Mutating a minibinder against glucosyl-3-phosphoglycerate synthase

The target is glucosyl-3-phosphoglycerate synthase from Halobacteroidaceae.

Target sequence: MNVALVIPAYNEEERIENVIRTAQRSDVLSEIVVVSDGSTDNTVQVALECNVQTVALPINQGKGAAMQYGVENTDSEIIVFLDADLVNLKVEHIESLVNPIIEDNMDMTCGVFQAGRDSTDMHHKITPWLTGQRAAKREVIESCTDLTESKYGAELSLTKKAVEEKLKVKKVCLKGLTHTTKEEKIGLVKGFWARLKMYWQVISYFRKNDLKYDSIDAVME

Starting binder sequence: MLSYKLEPTDKPDRYILEIISEDGEVLKRFKNIPKDAEVFYYDKETGEFVYIPLSNKDKLKVIIK

In silico complex, binder last:
Amino acid sequence: MNVALVIPAYNEEERIENVIRTAQRSDVLSEIVVVSDGSTDNTVQVALECNVQTVALPINQGKGAAMQYGVENTDSEIIVFLDADLVNLKVEHIESLVNPIIEDNMDMTCGVFQAGRDSTDMHHKITPWLTGQRAAKREVIESCTDLTESKYGAELSLTKKAVEEKLKVKKVCLKGLTHTTKEEKIGLVKGFWARLKMYWQVISYFRKNDLKYDSIDAVME
Amino acid sequence: MLSYKLEPTDKPDRYILEIISEDGEVLKRFKNIPKDAEVFYYDKETGEFVYIPLSNKDKLKVIIK
């Protein structure tokens, strides 16, 4: 089975190179596509310097749009999504996302940072649903009709599909993977409010779609 | 030199883009490209980029690294 990596990117000129070059060392990937979601910095130039196929969208339309264009411009049966700002990405992380689909016939994998780090029960249960590090069968991704239009983001659209279709989803611990220190400092205040916003969006999404949290958690692993 | 072919889809602002070798073979097909996107095709065998601005004003360009 062929595997395509789609890297949606928006203004990640400082981070995207390491993600691309690590991905290029992976033997499990057949295709790599960077989709710039209207970047205004050197993100596209950096991707070109890495000799990777790149699609530059003219304006920012959201991560879901970039993900959709990436999927539509690949041919592989398995799609992997990775954020463009990951730090300490390793080939083994990519294999951990892919191998359960190939070897164990899982429909989707959700990559989480460091298993066993406990902050709150709600955060621990919600984080896998919001991960940007996923792999899934192409047919799962293509069946998400609201990927580009979702107000709650592409990640929740994939989660909704997993619950509705009772997909086999595996949570994968990506040991040592994190975001950059610069983004952690800037995102400490923004990350706090963004996290509150995400919790409100998840709660609102569940209420609007008549979904129970227990049924969503039962799909995972 | 590489060439390209644009075909419309059933969506008015979406195109199929084919990258074509000198021998007439389709090297890559992009299935649903927005009309204003820029595509940078990297040919691993030649080490060359093909730059394809899909705006009405731009032309095919080869970018050599």

Every structure and every effect on binding we discuss is a computer prediction, not a measurement.

1. We begin by changing the binder's Lys28 to Ile. This strand lysine forms a salt bridge with the target's Glu31. The mutant ranks lower than the starting design, which remains our baseline. It has no reliable docked position, but a likely cost is the charge pair, which isoleucine cannot supply.

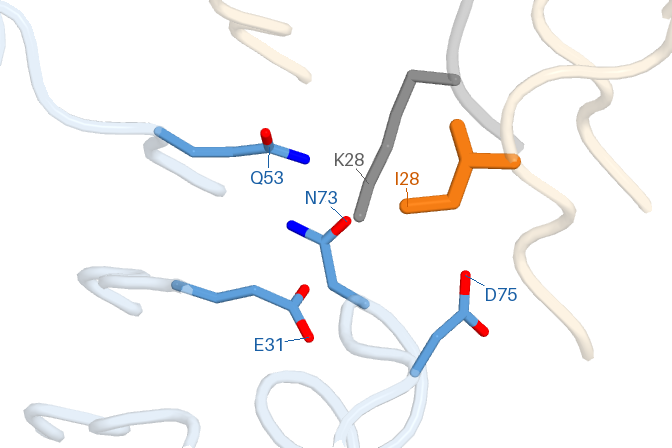
Lys28 to Ile near the target's Glu31, Gln53, Asn73 and Asp75, with the old side chain gray, the new one orange and target residues blue. Only one of the repeated predictions is pictured each time, with dashes for its possible hydrogen bonds; some don't hold up in repeat predictions, and the text doesn't count them.

2. Next is Arg14 to Trp, in a binder loop where the arginine hydrogen-bonds to the target's Tyr69. This mutant is predicted to bind worse, and we set it aside. Its placement is uncertain; perhaps the bulky, rigid indole fits poorly beside the tyrosine.

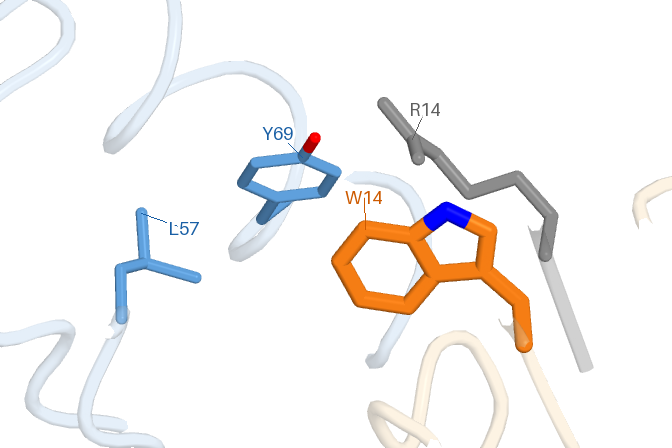
Arg14 to Trp, overlaid on the baseline pose, with the target's Leu57 and Tyr69.

3. In another binder loop we change Asp36 to Asn. The aspartate rests against the target's Pro58. Predicted affinity is about the same, so the baseline stands. Asparagine keeps that contact, which suggests the charge matters little here. Elsewhere, binder Lys28 gains a salt bridge to target Asp75, and binder Tyr42 a backbone hydrogen bond to target Gln53, without evident benefit.

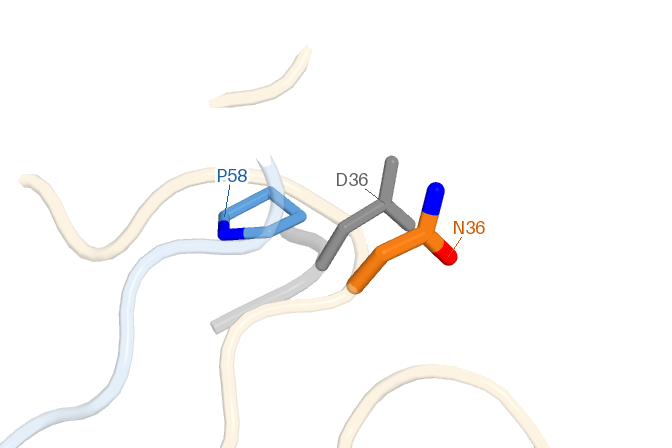
Asp36 to Asn beside the target's Pro58.

4. Now consider Glu38 to Asp, on the binder's fourth strand, where the glutamate makes a backbone-to-backbone hydrogen bond with the target's Ala56. The mutant comes out behind in the prediction, with no dependable pose. Aspartate is generally less comfortable in strands, so it may unsettle this pairing.

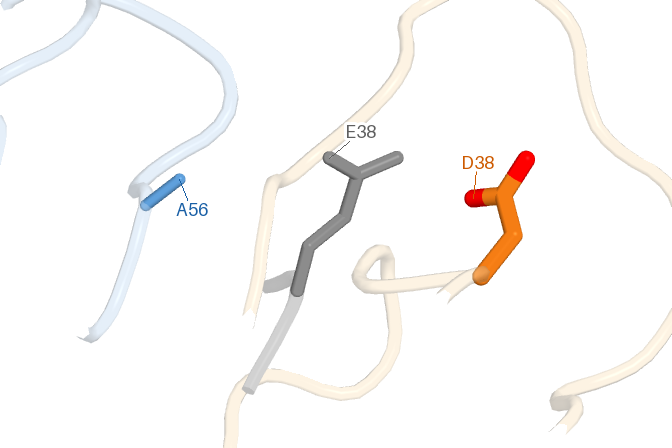
Glu38 to Asp, overlaid on the baseline pose, with the target's Ala56.

5. At the same position we try Glu38 to Phe, again replacing a residue that holds target Ala56 only through its backbone. Predicted affinity is higher, and this becomes the baseline. The backbone bond survives, while the ring lies against the target's Val44, Leu48 and Ala56. Covering that nonpolar patch probably explains the gain. Binder Phe40 also shifts its packing toward target Asn51 and Val52, and binder Lys28 reaches target Asp75.

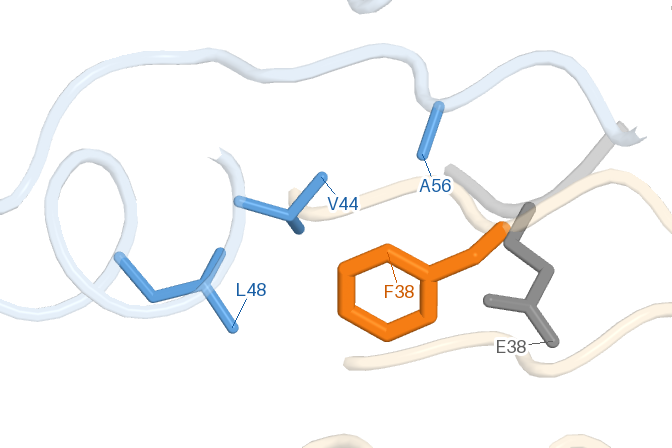
Glu38 to Phe among the target's Val44, Leu48 and Ala56.

6. One step along the binder strand comes Val39 to Ala. The valine only grazes the target's Thr54. The mutant ranks far lower and cannot be placed with confidence. So faint a contact does not explain the drop; valine favors strands and may help this one hold its shape.

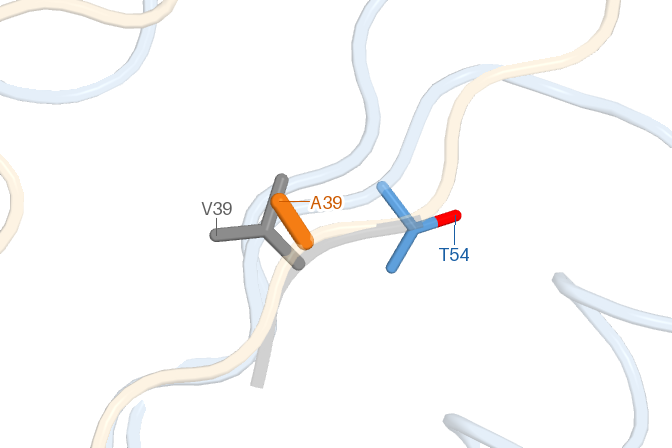
Val39 to Ala next to the target's Thr54.

7. Here we combine Phe38 to Asn with Leu60 to Tyr. The phenylalanine covers the target's Val44, Leu48 and Ala56, and the leucine, in the binder's helix, also touches Val44. Predicted affinity is much lower, and no trustworthy pose emerges. Losing the nonpolar ring is a plausible cause, but we cannot separate it from the added bulk at position 60.

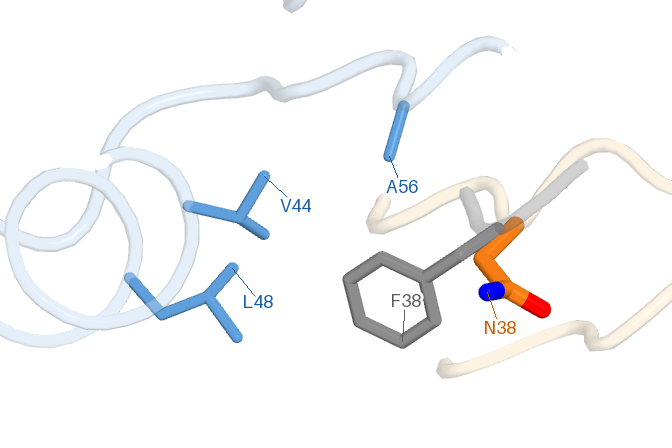
Phe38 to Asn with the target's Val44, Leu48 and Ala56.

8. We return to a binder loop for Arg14 to His. In the current baseline, the arginine just brushes the target's Tyr69. This mutant comes out far ahead in the prediction, and we carry it forward. Histidine both hydrogen-bonds to Tyr69 and sits against it, so a compact polar ring seems to fit better than long arginine or large tryptophan. Other gains may contribute: binder Lys31 pairs with target Asp75, and binder Asn32 bonds to target Glu72. The binder's Phe38, meanwhile, lets go of target Val44.

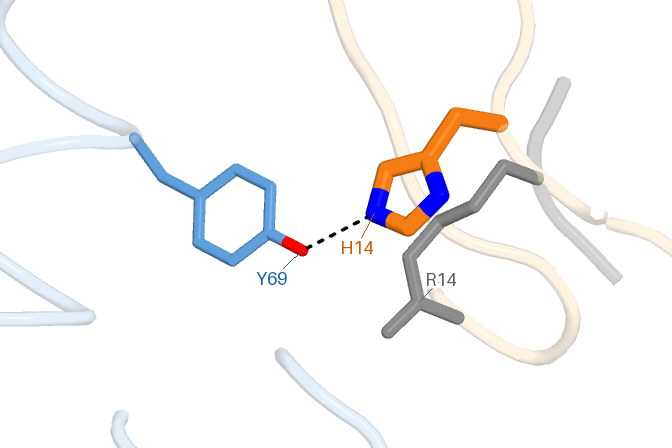
Arg14 to His beside the target's Tyr69.

9. This mutant pairs Phe38 to Glu with Val62 to Leu. The ring contacts the target's Leu48 and Ala56, while the valine, in the binder's helix, has no lasting target contact. The pair ranks lower, and we keep neither mutation. Glutamate retains only the backbone bond to Ala56, and Leu62 stays off the target. Lost packing is the likelier cause, though the helix mutation may contribute.

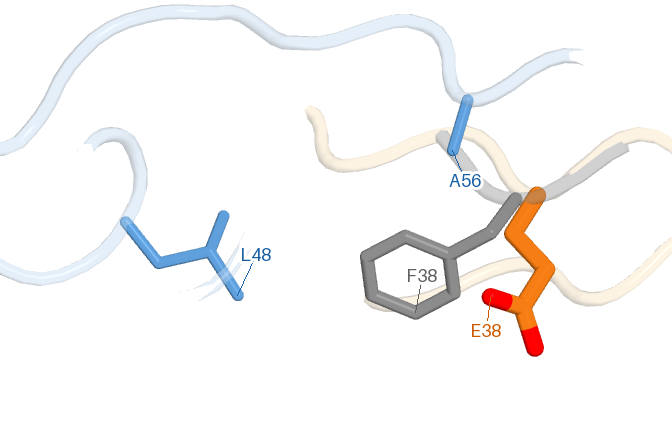
Phe38 to Glu with the target's Leu48 and Ala56.

10. On the binder's fifth strand we make Tyr51 to Val. The tyrosine leans on the target's Leu48. The mutant is predicted to bind worse. Valine makes no consistent contact, and the binder shifts, bringing its Phe38 back against target Val44. The shorter side chain probably cannot reach far enough to help cover Leu48.

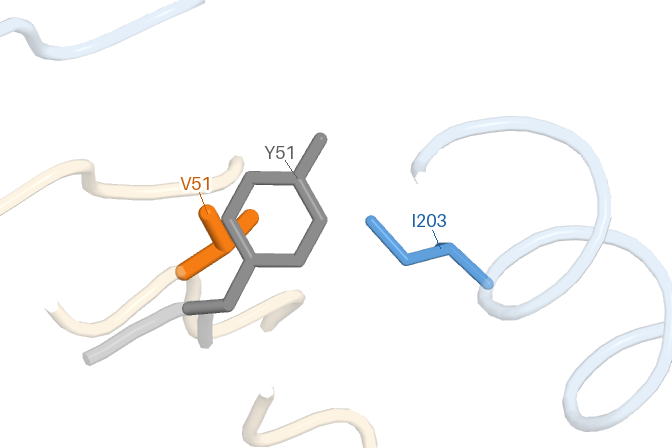
Tyr51 to Val, with the baseline binder overlaid on the mutant's pose and the target's Ile203 drawn.

11. Now we change Asn32 to Tyr and Ala37 to Phe, both at binder loop positions. The asparagine touches and hydrogen-bonds to target Glu72 and makes a backbone bond to Asn73; the alanine skims target Ala56 and Pro58. The mutant falls far behind in the prediction, without a settled pose. Either large ring might crowd the interface, and we cannot tell which matters more.

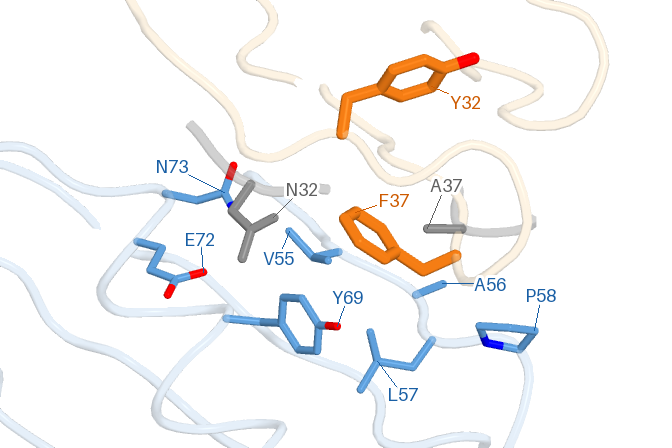
Asn32 to Tyr and Ala37 to Phe, with target residues including Ala56, Pro58, Glu72 and Asn73.

12. Take Ile33 to Thr together with Phe38 to Leu. The binder's loop isoleucine nestles against target Val55 and Asn73, and its phenylalanine against Leu48 and Ala56. This combination is predicted to bind much worse. Threonine instead contacts and hydrogen-bonds to target Tyr69, which binder His14 releases. Leucine keeps Ala56 but misses Leu48, and binder Lys28 loses target Glu31. Either mutation could be responsible, and the new hydrogen bond seems merely to displace an existing one.

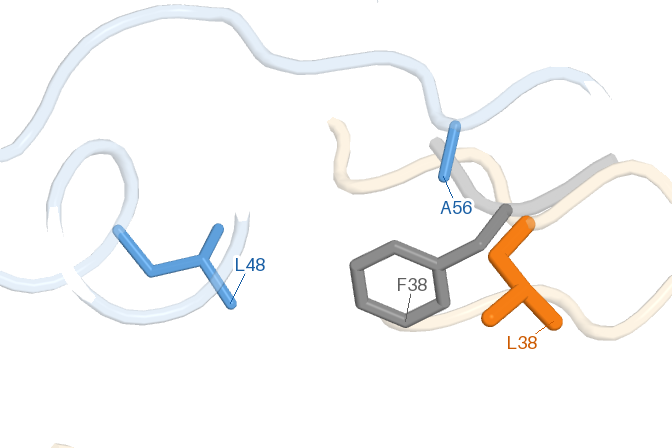
Phe38 to Leu with the target's Leu48 and Ala56.

13. Within that binder loop we try Ile33 to Tyr and Asp36 to Val. The isoleucine touches target Val55 and Asn73, and the aspartate target Pro58. The mutant ranks far lower. With its docking unresolved, we can only suggest that tyrosine is too large, or that branched valine distorts the loop.

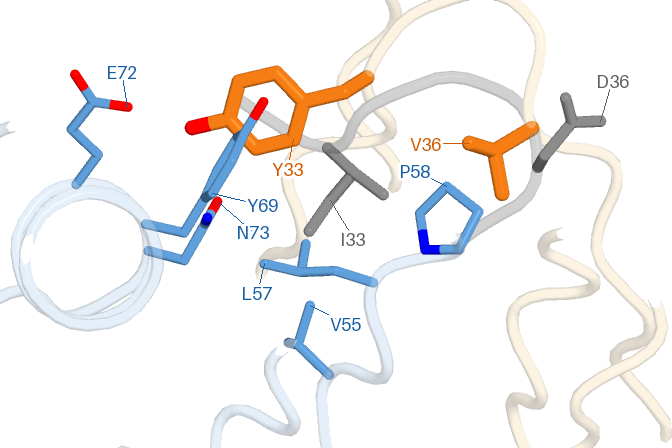
Ile33 to Tyr and Asp36 to Val, overlaid on the baseline pose, with target residues including Val55, Pro58 and Asn73.

14. Next come the binder's Lys31 to Gln and Phe40 to Gln. The loop lysine makes a salt bridge to target Asp75 and a backbone bond to Asn73. The strand phenylalanine contacts target Leu48, Asn51 and Val52, and pairs its backbone with Thr54. Predicted affinity is far lower. Both backbone bonds persist, and Gln40 touches Leu48 and hydrogen-bonds to the backbone of Leu48 and Val52. But the salt bridge goes, as do binder His14's packing with target Tyr69 and binder Asn32's hold on target Glu72. The new polar bonds apparently cannot repay these combined losses.

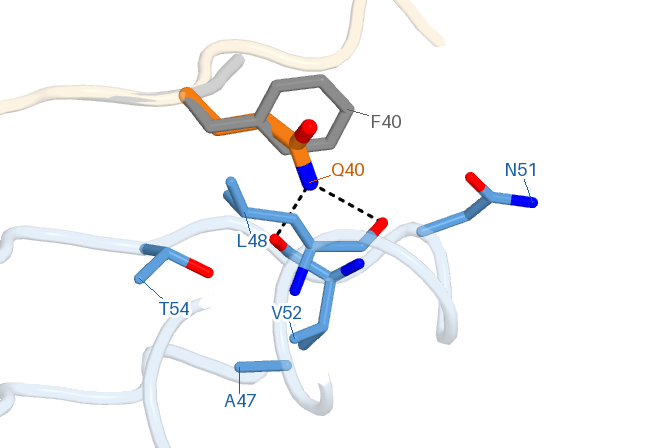
Phe40 to Gln among the target's Ala47, Leu48, Asn51, Val52 and Thr54.

15. We now make Ile33 to Val alone, shortening the binder side chain that meets target Val55 and Asn73. The mutant ranks about level, so we retain isoleucine. Valine has only a glancing contact with Asn73, which suggests that a smaller nonpolar residue is enough here.

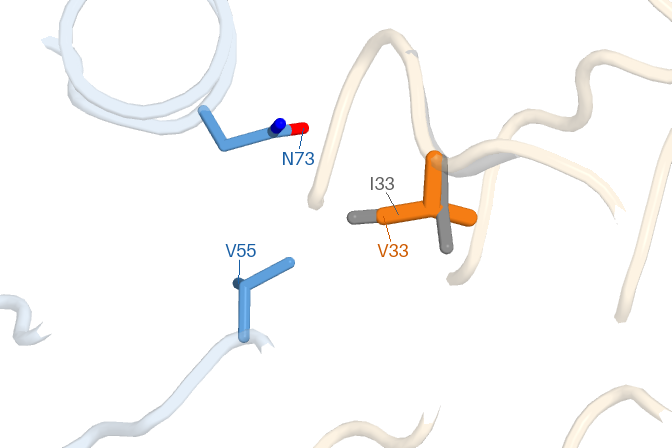
Ile33 to Val near the target's Val55 and Asn73.

16. Back on the binder's fourth strand, Phe38 to Lys replaces the ring lying over target Leu48 and Ala56. The mutant is predicted to bind far worse. Lysine preserves only the backbone bond, while binder Phe40 repacks and binder Tyr51 leaves Leu48. This single mutation supports the inference that the patch prefers a broad nonpolar face to a charge of either sign.

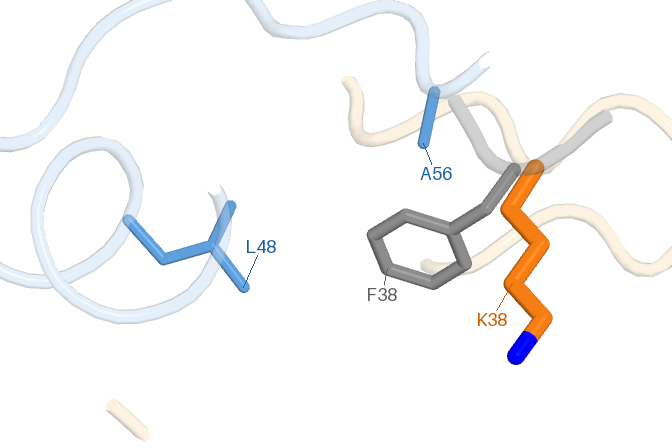
Phe38 to Lys with the target's Leu48 and Ala56.

17. We combine Asn32 to Ser with Phe49 to Lys. The binder's asparagine engages target Glu72 and Asn73, while its phenylalanine, on the fifth strand, no longer has a stable target contact. The mutant ranks higher and becomes the baseline. Serine reproduces asparagine's contacts, and lysine only just reaches target Asn51. The contacts do not explain the gain, and neither mutation can take the credit alone.

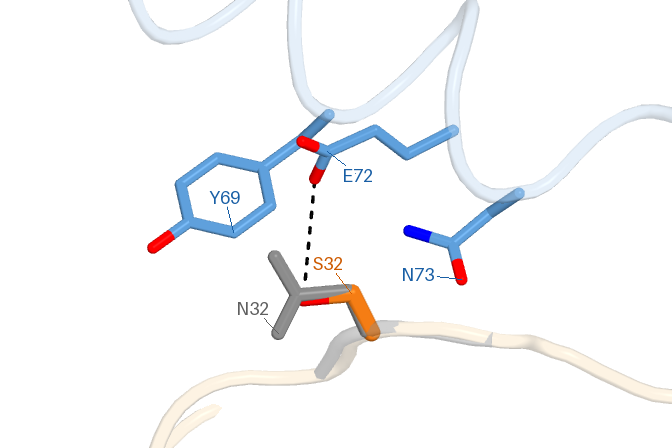
Asn32 to Ser near the target's Tyr69, Glu72 and Asn73.

18. We change Tyr41 to Met on the binder's fourth strand, where the tyrosine lies against the target's Gln53. The mutant comes out behind in the prediction, so tyrosine stays. Methionine finds no steady partner. Binder Phe30 takes up contact with Gln53, but binder Lys28 loses its salt bridge to target Asp75. A flat ring may offer Gln53 a better surface than a flexible chain does.

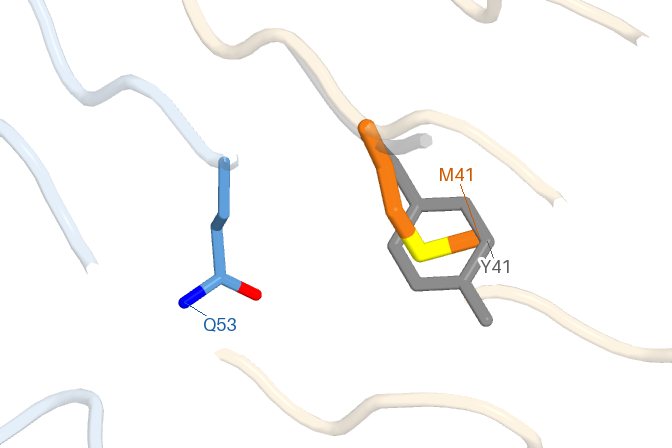
Tyr41 to Met beside the target's Gln53.

The best design overall is mutant 17, which carries Arg14 to His, Asn32 to Ser, Glu38 to Phe and Phe49 to Lys. It is predicted to bind far better than the starting design, and its interface is modelled with confidence.

Final binder sequence: MLSYKLEPTDKPDHYILEIISEDGEVLKRFKSIPKDAFVFYYDKETGEKVYIPLSNKDKLKVIIK

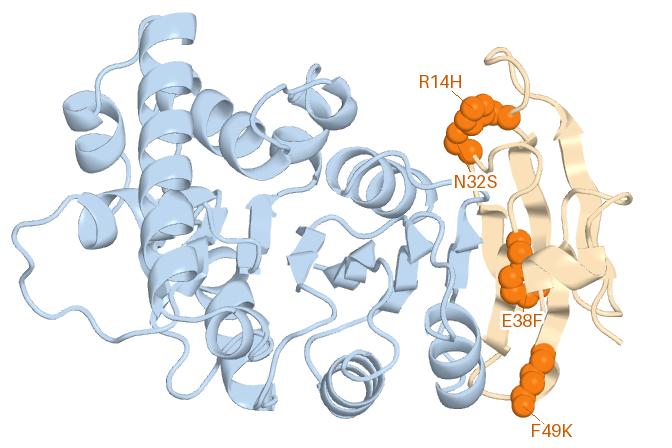
The whole final complex, with the target pale blue, the binder pale orange and side chains that differ from the start as orange spheres.

So what does this target want? The predictions favor a binder strand whose backbone pairs with the target's Thr54 and Ala56 and whose aromatic side chains cover the surface around target Leu48. The binder's Phe38 and Phe40 do both jobs, with the clearest evidence at 38. They are supported by Tyr51 against target Leu48, Tyr41 against target Gln53, and Val39, which probably steadies the strand.

Around the target's Tyr69, Glu72 and Asn73, the predictions favor compact binder residues: histidine at 14, a small polar side chain at 32, and isoleucine or valine at 33. Binder lysines at 28 and 31 answer the negative charge of the target's Glu31 and Asp75, while binder position 36 accepts aspartate or asparagine.

The predictions argue against charge at binder position 38, tryptophan at 14, isoleucine at 28, alanine at 39, and giving up the rings at 41 or 51. Large rings at 32, 33 or 37 and glutamine at 40 also look unfavorable, although we see those only alongside other mutations.